Client: The target is a tRNA sulfurtransferase from an unclassified Porticoccaceae bacterium, possibly just one domain: MASIETITQPQAEDIILDIRHPDETEQRPLIWTGNKIICLPFFQIVKHVNELDRRQSYLLYCEKGIMSRLHADSMQKSGFEKIAVFIPLP

The starting antibody Fv is: VH: EVKLEESGGGLVQAGGSMKLSCVASGFTFSDAIMNWVRQSPEKGLEWVAEIGNNIFSYATHYAESVKGRFSISRDDSRSTVYLQMNNLRAEDTGIYYCTRDDQPGPYVMDYWGQGTSVTVSS VL: DIVLTQSPASLAVSPGQRATISCRPSESFNYLGVNNLNWFQQKPGQPPKLLIYAASYRASGVPARFTGSGSGTDFSLNIHPMEEDDIAMYFCQQDLTPLETFGGGTKLEIK

Predicted complex (target, then binder):
Amino acid sequence: MASIETITQPQAEDIILDIRHPDETEQRPLIWTGNKIICLPFFQIVKHVNELDRRQSYLLYCEKGIMSRLHADSMQKSGFEKIAVFIPLP
Amino acid sequence: EVKLEESGGGLVQAGGSMKLSCVASGFTFSDAIMNWVRQSPEKGLEWVAEIGNNIFSYATHYAESVKGRFSISRDDSRSTVYLQMNNLRAEDTGIYYCTRDDQPGPYVMDYWGQGTSVTVSS
Amino acid sequence: DIVLTQSPASLAVSPGQRATISCRPSESFNYLGVNNLNWFQQKPGQPPKLLIYAASYRASGVPARFTGSGSGTDFSLNIHPMEEDDIAMYFCQQDLTPLETFGGGTKLEIK
């Protein structure tokens, strides 16, 4: 199994999945342009993961990357071809 | 203000068909996952069907009790979700609620309509 | 296929006291540190209203006297202090899987 990469510079086709709790997203919005951002709270990923396009590139975002890495690993094992963690530089 | 307004219920004979509608306003409908939930005295609350948004490829899911007989659909341009009910049975009698799993919310049923009553007679 | 067993079926509580309602799923809900169990209140003639999601998070506008707790196969809704306005049916619901299910409900009354 390949380890999950950390990405600081997304490619144009990457979709960012913001998996934070909605309270955190509202309080500290992810400010990023150039990529589609989808909010999918971490506690809803399991229910909806099989409805996502497995060939699409997804970058999982949370503030420290810890929950993102756990979920990205789970999604990779479920057959997602292009998955990584997004940690934008300050 | 979020609003969900169901319509199309009424009296129908067993084996018949009926189509329910739910018109939404006050939120970005195309981002929401939409559900139908029914309620009867005998069975309580029973989830019936779900339809995803474009992110989830408009995926549909059905309770086993209605699979093959009911069809959920949506028209994002009209902010409307539908439930086509075929081959109705007495056990389908109840109040049918439209509810949303909102984004960017927690994807939980945070708003429910007032419901539309469906009575299946023999 | 996940069965939610609520207890008690009916509960009478004096105003100012504590009401506790139990929900026991047939399978554990503790997945990656989160429990996918929600609570709804339904007053006569009204649709259900979301109170608690993900076991312990209060929905917007829900008073602090409503608290959810528990994990795995043992969840509870606590109402303290009990008020007359809290007379309703209470339902738990799981949304761990696309095939969602509800508990059978608990009727809460003033003693």

How does it sit?

Consultant: The structures and every shift in binding are computed, with no measurement to confirm them. Numbering runs sequentially along each chain. HC and LC mark the antibody's heavy and light chains, and unmarked residues are the target's.

HC Tyr107, in CDR-H3, lies along Leu40, Pro41 and Gln44 and hydrogen-bonds to the backbone of Cys39. Light-chain residues gather around Phe43 and His21, while HC Phe56 rests against His48, Glu51 and Leu52. Lys47 forms salt bridges with HC Glu50, HC Asp101 and LC Glu100.

Client: The first trial changes HC proline 104 to tyrosine and HC glycine 105 to proline. The proline rests on Cys39, and the glycine grazes Pro22 and Pro41. Is this predicted to be the better binder?

Consultant: No, predicted worse, with no reliable pose to give new contacts. Shifting a rigid proline along CDR-H3 may reshape the loop, but neither edit is tested alone.

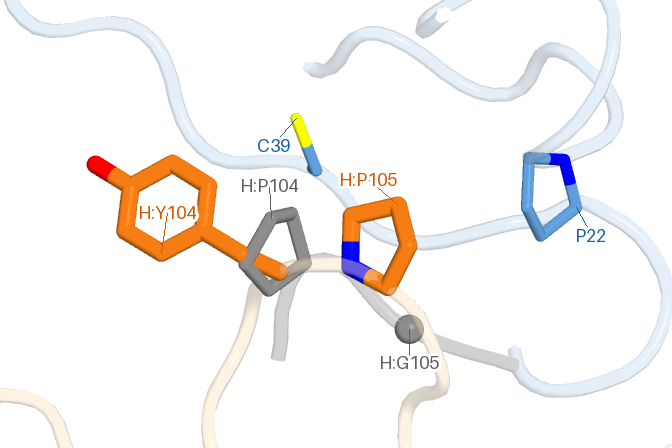
HC proline 104 to tyrosine and HC glycine 105 to proline near Pro22 and Cys39, with old side chains gray, new ones orange and target residues blue. Throughout, dashed lines are the polar contacts of just the one model drawn; the description keeps to bonds found in a majority of the models.

Client: Next come HC phenylalanine 56 to isoleucine and LC tyrosine 57 to asparagine. The first ring touches His48, Glu51 and Leu52, the second His21. Do these edits damage binding?

Consultant: They do; predicted binding suffers, and the pose is uncertain. Losing two aromatic surfaces could cost packing, though I can't divide the blame.

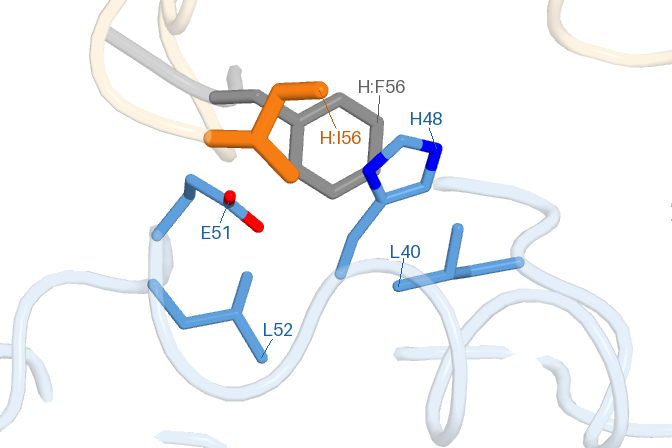
HC phenylalanine 56 to isoleucine, with Leu40, His48, Glu51 and Leu52.

Client: Take HC glycine 105 to aspartate with LC threonine 97 to glycine. The glycine skims Pro22 and Pro41, and the threonine just reaches Lys47. Gain, loss or neutral?

Consultant: A large predicted loss, again without a trustworthy pose. A charge beside two prolines may be unwelcome, or the new glycine may loosen CDR-L3. The starting design remains the running best.

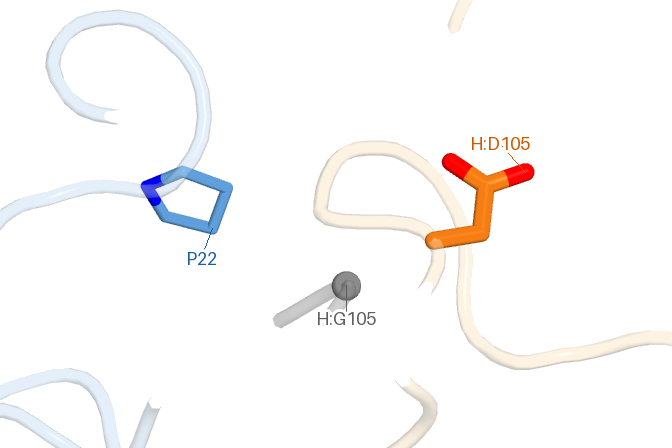
HC glycine 105 to aspartate near Pro22, with the variant laid onto the earlier design's pose.

Client: LC valine 34, in CDR-L1, sits against Phe42 and Phe43. Does LC valine 34 to alanine beat the running best?

Consultant: Yes, it's predicted to be much the better binder, and it becomes the running best. Alanine keeps the contact with Phe43. Perhaps branched valine crowds these rings, and a lone methyl lets the loop settle.

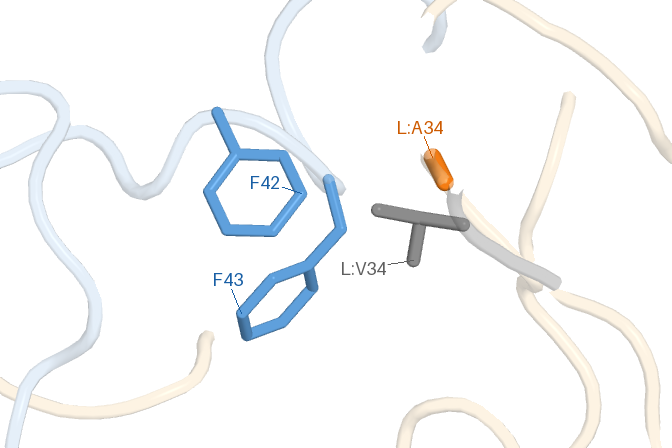
LC valine 34 to alanine beside Phe42 and Phe43.

Client: Now LC glycine 33 to tryptophan and LC tyrosine 53 to glutamine. The glycine brushes Phe42, and the tyrosine lies against His21 and Phe43. Would this mature affinity?

Consultant: No, it sharply erodes predicted affinity. Tryptophan reaches Leu70, but glutamine keeps only Phe43. HC Tyr107 also loses its hold on Cys39 and Leu40, so the disturbance seems to spread across the interface. Either edit could cause it.

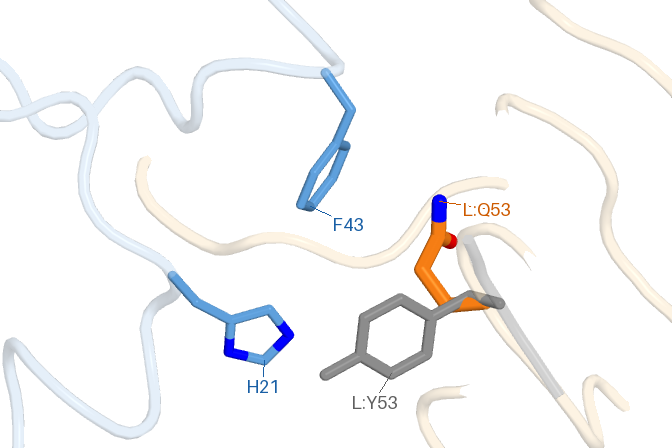
LC tyrosine 53 to glutamine, with His21 and Phe43.

Client: HC phenylalanine 56, in CDR-H2, covers His48, Glu51 and Leu52. Is binding better after HC phenylalanine 56 to leucine alone, or not?

Consultant: Not. It's predicted worse. Leucine keeps His48 and Glu51 but misses Leu52, and a new hydrogen bond from HC Ser57 to the Glu51 backbone doesn't compensate. In this design, the ring's longer reach may help.

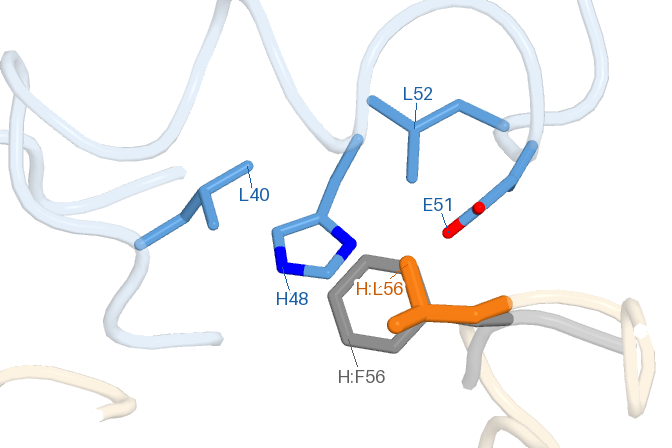
HC phenylalanine 56 to leucine among Leu40, His48, Glu51 and Leu52.

Client: What about LC tyrosine 57 to threonine, where the CDR-L2 ring leans on His21? Is that predicted to bind better?

Consultant: No, predicted comparable, so it isn't kept. Threonine still touches His21 and adds a hydrogen bond to it, which may make up for the lost ring.

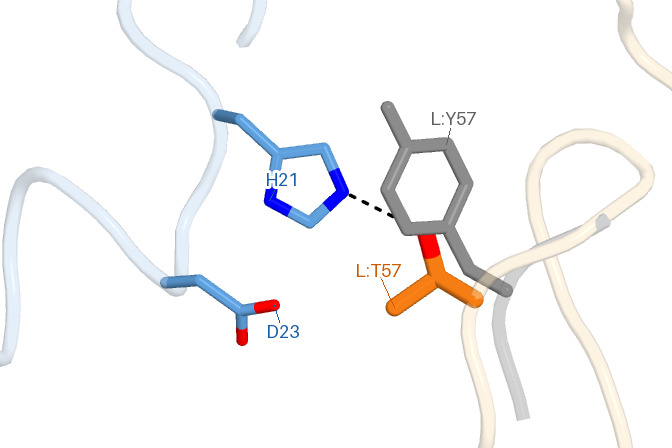
LC tyrosine 57 to threonine near His21 and Asp23.

Client: LC phenylalanine 29 has no lasting contact with the target. Does LC phenylalanine 29 to leucine damage binding?

Consultant: It doesn't; predicted binding improves, and this is the new running best. Leucine makes no steady contact either, so contacts don't explain the gain. An effect on the shape of CDR-L1 is possible.

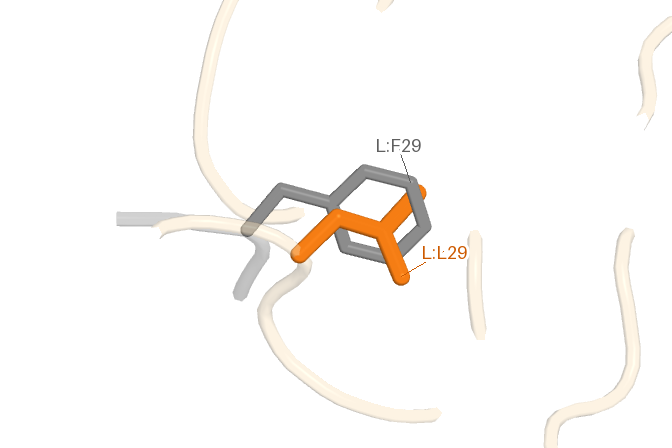
LC phenylalanine 29 to leucine, with no target residue close enough to draw.

Client: Consider HC glycine 105 to phenylalanine with LC tyrosine 57 to methionine. The glycine is just within reach of Pro22 and Pro41, and the tyrosine meets His21. How would you label it?

Consultant: Neutral in the prediction, and not carried forward. Phenylalanine meets Thr25 and Cys39, and methionine spans His21, Pro22 and Asp23. Other contacts form too, but the HC Glu50 salt bridge to Lys47 goes, as does HC Ile55's packing against Ile38. Gains and losses appear to cancel. HC position 105 can evidently hold a large residue, at least in this pairing.

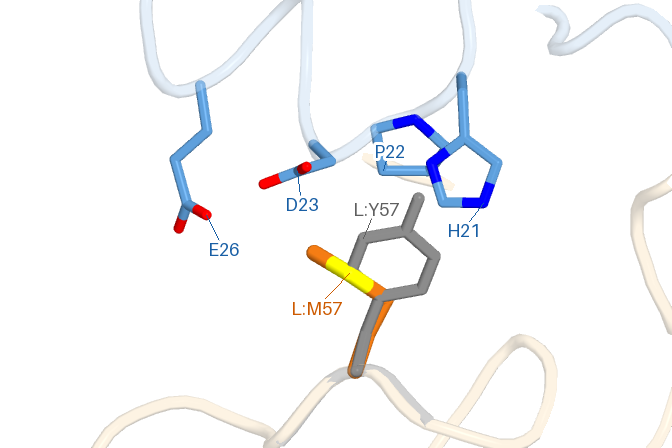
LC tyrosine 57 to methionine near His21, Pro22, Asp23 and Glu26, with the old binder laid onto the new pose.

Client: HC glycine 52 makes no regular contact. Does HC glycine 52 to serine give a better binder than the running best?

Consultant: No, they're predicted to be on par, and glycine stays. Serine only grazes Glu51. HC Phe56 picks up Leu40 while HC Tyr107 loses its backbone hydrogen bond to Gln44, plausibly an even trade.

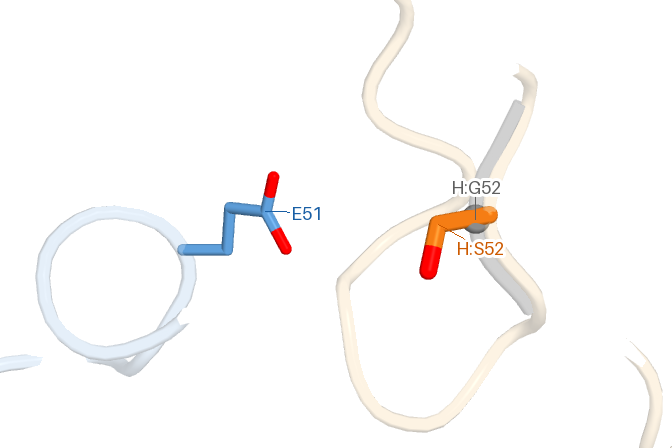
HC glycine 52 to serine beside Glu51.

Client: Then HC glutamine 103 to alanine with LC asparagine 36 to serine. The glutamine has no stable contact, and the asparagine hydrogen-bonds to the Phe43 backbone. Is the pair affinity-maturing?

Consultant: Yes, predicted affinity rises, and both edits join the running best. Alanine stays clear of the target, and serine gives up the hydrogen bond, hardly touching Phe43. Some packing on Cys39 and His21 disappears too, so the contacts don't account for the improvement. Smaller side chains may ease the fit, but neither edit can take the credit alone.

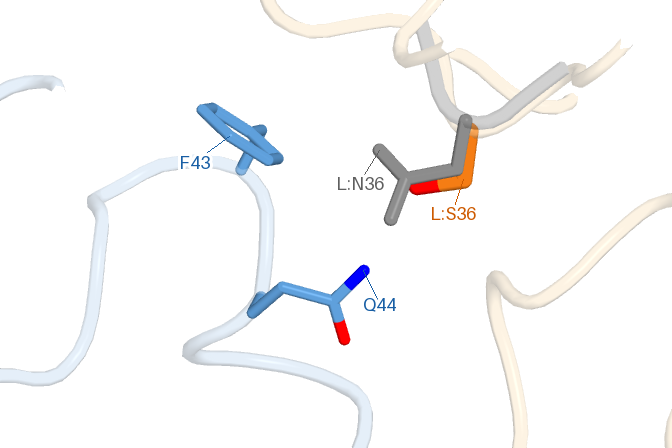
LC asparagine 36 to serine, with Phe43 and Gln44.

Client: On this running best, HC phenylalanine 56 still touches His48, Glu51 and Leu52. Is binding better after HC phenylalanine 56 to leucine here, or not?

Consultant: Not better; predicted unchanged, and phenylalanine stays. Leucine again keeps His48 and Glu51 and misses Leu52. Since the same edit costs something in the earlier trial, the ring's advantage seems to depend on the surrounding design.

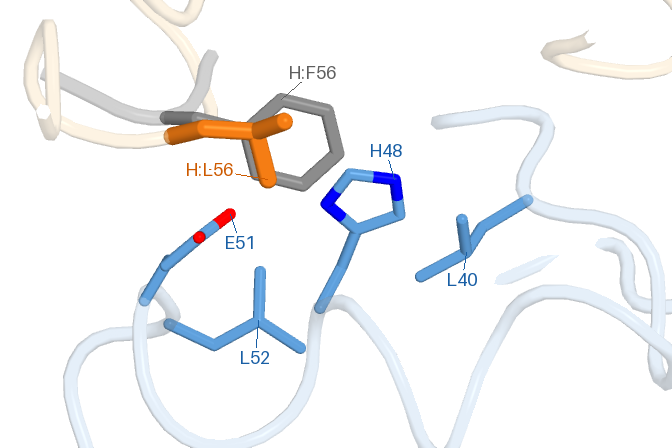
HC phenylalanine 56 to leucine, shown with Leu40, His48, Glu51 and Leu52.

Client: HC isoleucine 33, in CDR-H1, makes glancing contact with His48. Is HC isoleucine 33 to glutamine predicted to be the better binder?

Consultant: No, predicted comparable, and it's set aside. Glutamine hydrogen-bonds to His48 and the HC Pro106 backbone bonds to Gln44, while LC Glu100 loses its packing against Lys47. New hydrogen bonds may only replace those made with water.

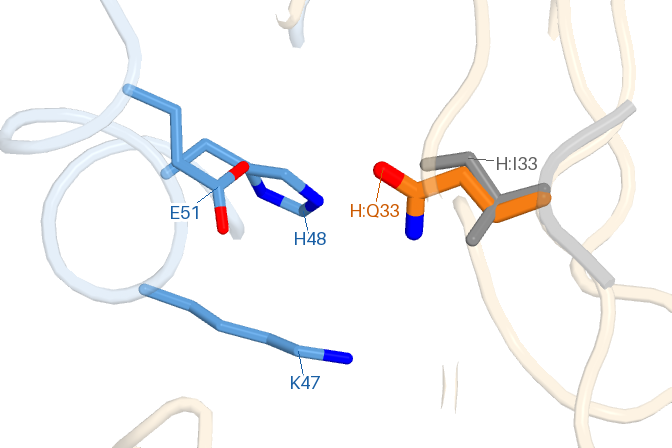
HC isoleucine 33 to glutamine near Lys47, His48 and Glu51.

Client: LC tyrosine 53, a framework residue, hydrogen-bonds to His21 and lies on Phe43. Does LC tyrosine 53 to valine damage binding?

Consultant: It does; predicted binding suffers badly. Valine keeps Phe43 but loses His21. CDR-H3 finds new contacts at Ile38 and Cys39, yet HC Pro106 leaves Phe43, and HC Tyr107 loses Leu40 and its bond to Cys39. The glutamine variant disturbs HC Tyr107 similarly, suggesting that LC Tyr53 both bridges His21 and Phe43 and helps position CDR-H3.

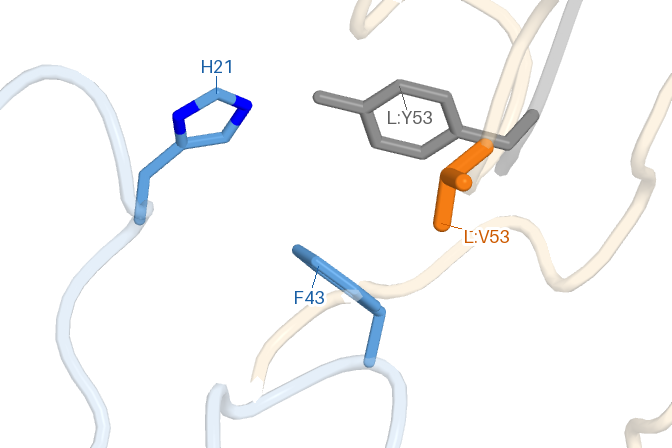
LC tyrosine 53 to valine, with His21 and Phe43.

Client: HC aspartate 101 forms a salt bridge with Lys47. Is HC aspartate 101 to asparagine a gain, a loss or neutral?

Consultant: Predicted neutral, and not kept. Uncharged asparagine scarcely reaches Lys47, and a few other contacts shift. HC Glu50 and LC Glu100 still pair with the lysine, which probably makes a third acid dispensable.

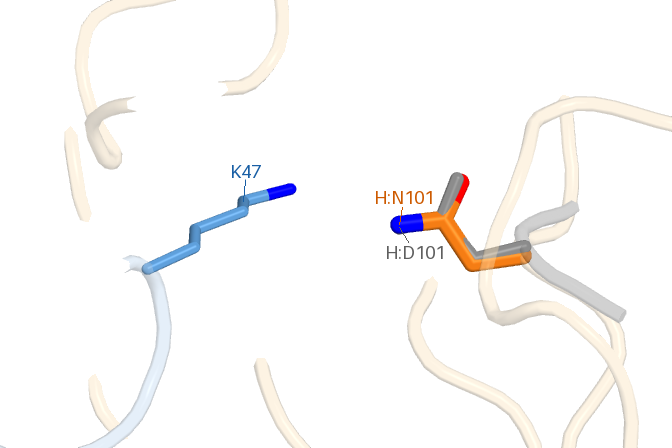
HC aspartate 101 to asparagine beside Lys47.

Client: Which design is best overall?

Consultant: The one carrying LC valine 34 to alanine, LC phenylalanine 29 to leucine, LC asparagine 36 to serine and HC glutamine 103 to alanine. It is predicted to bind far better than the start, with a confidently modelled interface: VH: EVKLEESGGGLVQAGGSMKLSCVASGFTFSDAIMNWVRQSPEKGLEWVAEIGNNIFSYATHYAESVKGRFSISRDDSRSTVYLQMNNLRAEDTGIYYCTRDDAPGPYVMDYWGQGTSVTVSS VL: DIVLTQSPASLAVSPGQRATISCRPSESLNYLGANSLNWFQQKPGQPPKLLIYAASYRASGVPARFTGSGSGTDFSLNIHPMEEDDIAMYFCQQDLTPLETFGGGTKLEIK

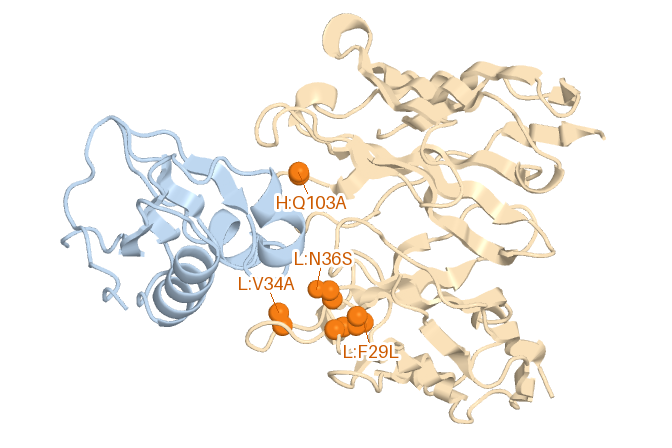
The whole final complex, with the target pale blue, the binder pale orange and side chains that differ from the start as orange spheres.

Client: So what does this target want from a binder?

Consultant: The predictions favor tyrosine at LC 53, against His21 and Phe43, and a small alanine at LC 34, beside Phe42 and Phe43. They also favor leucine at LC 29, and serine at LC 36 together with alanine at HC 103.

HC Tyr107 is never edited, but its hold on Cys39 and Leu40 slips in two large predicted losses, so it looks worth preserving. Lys47 sits among acids, though HC Asp101 can give up its charge. HC 56 suits a hydrophobic residue, with phenylalanine the safer choice, while LC 57 tolerates threonine.

The predictions argue against replacing LC Tyr53 and, less specifically, against the tested pairs that put proline or aspartate at HC 105. Extra contacts alone are a poor guide, since every edit that is kept makes a side chain smaller.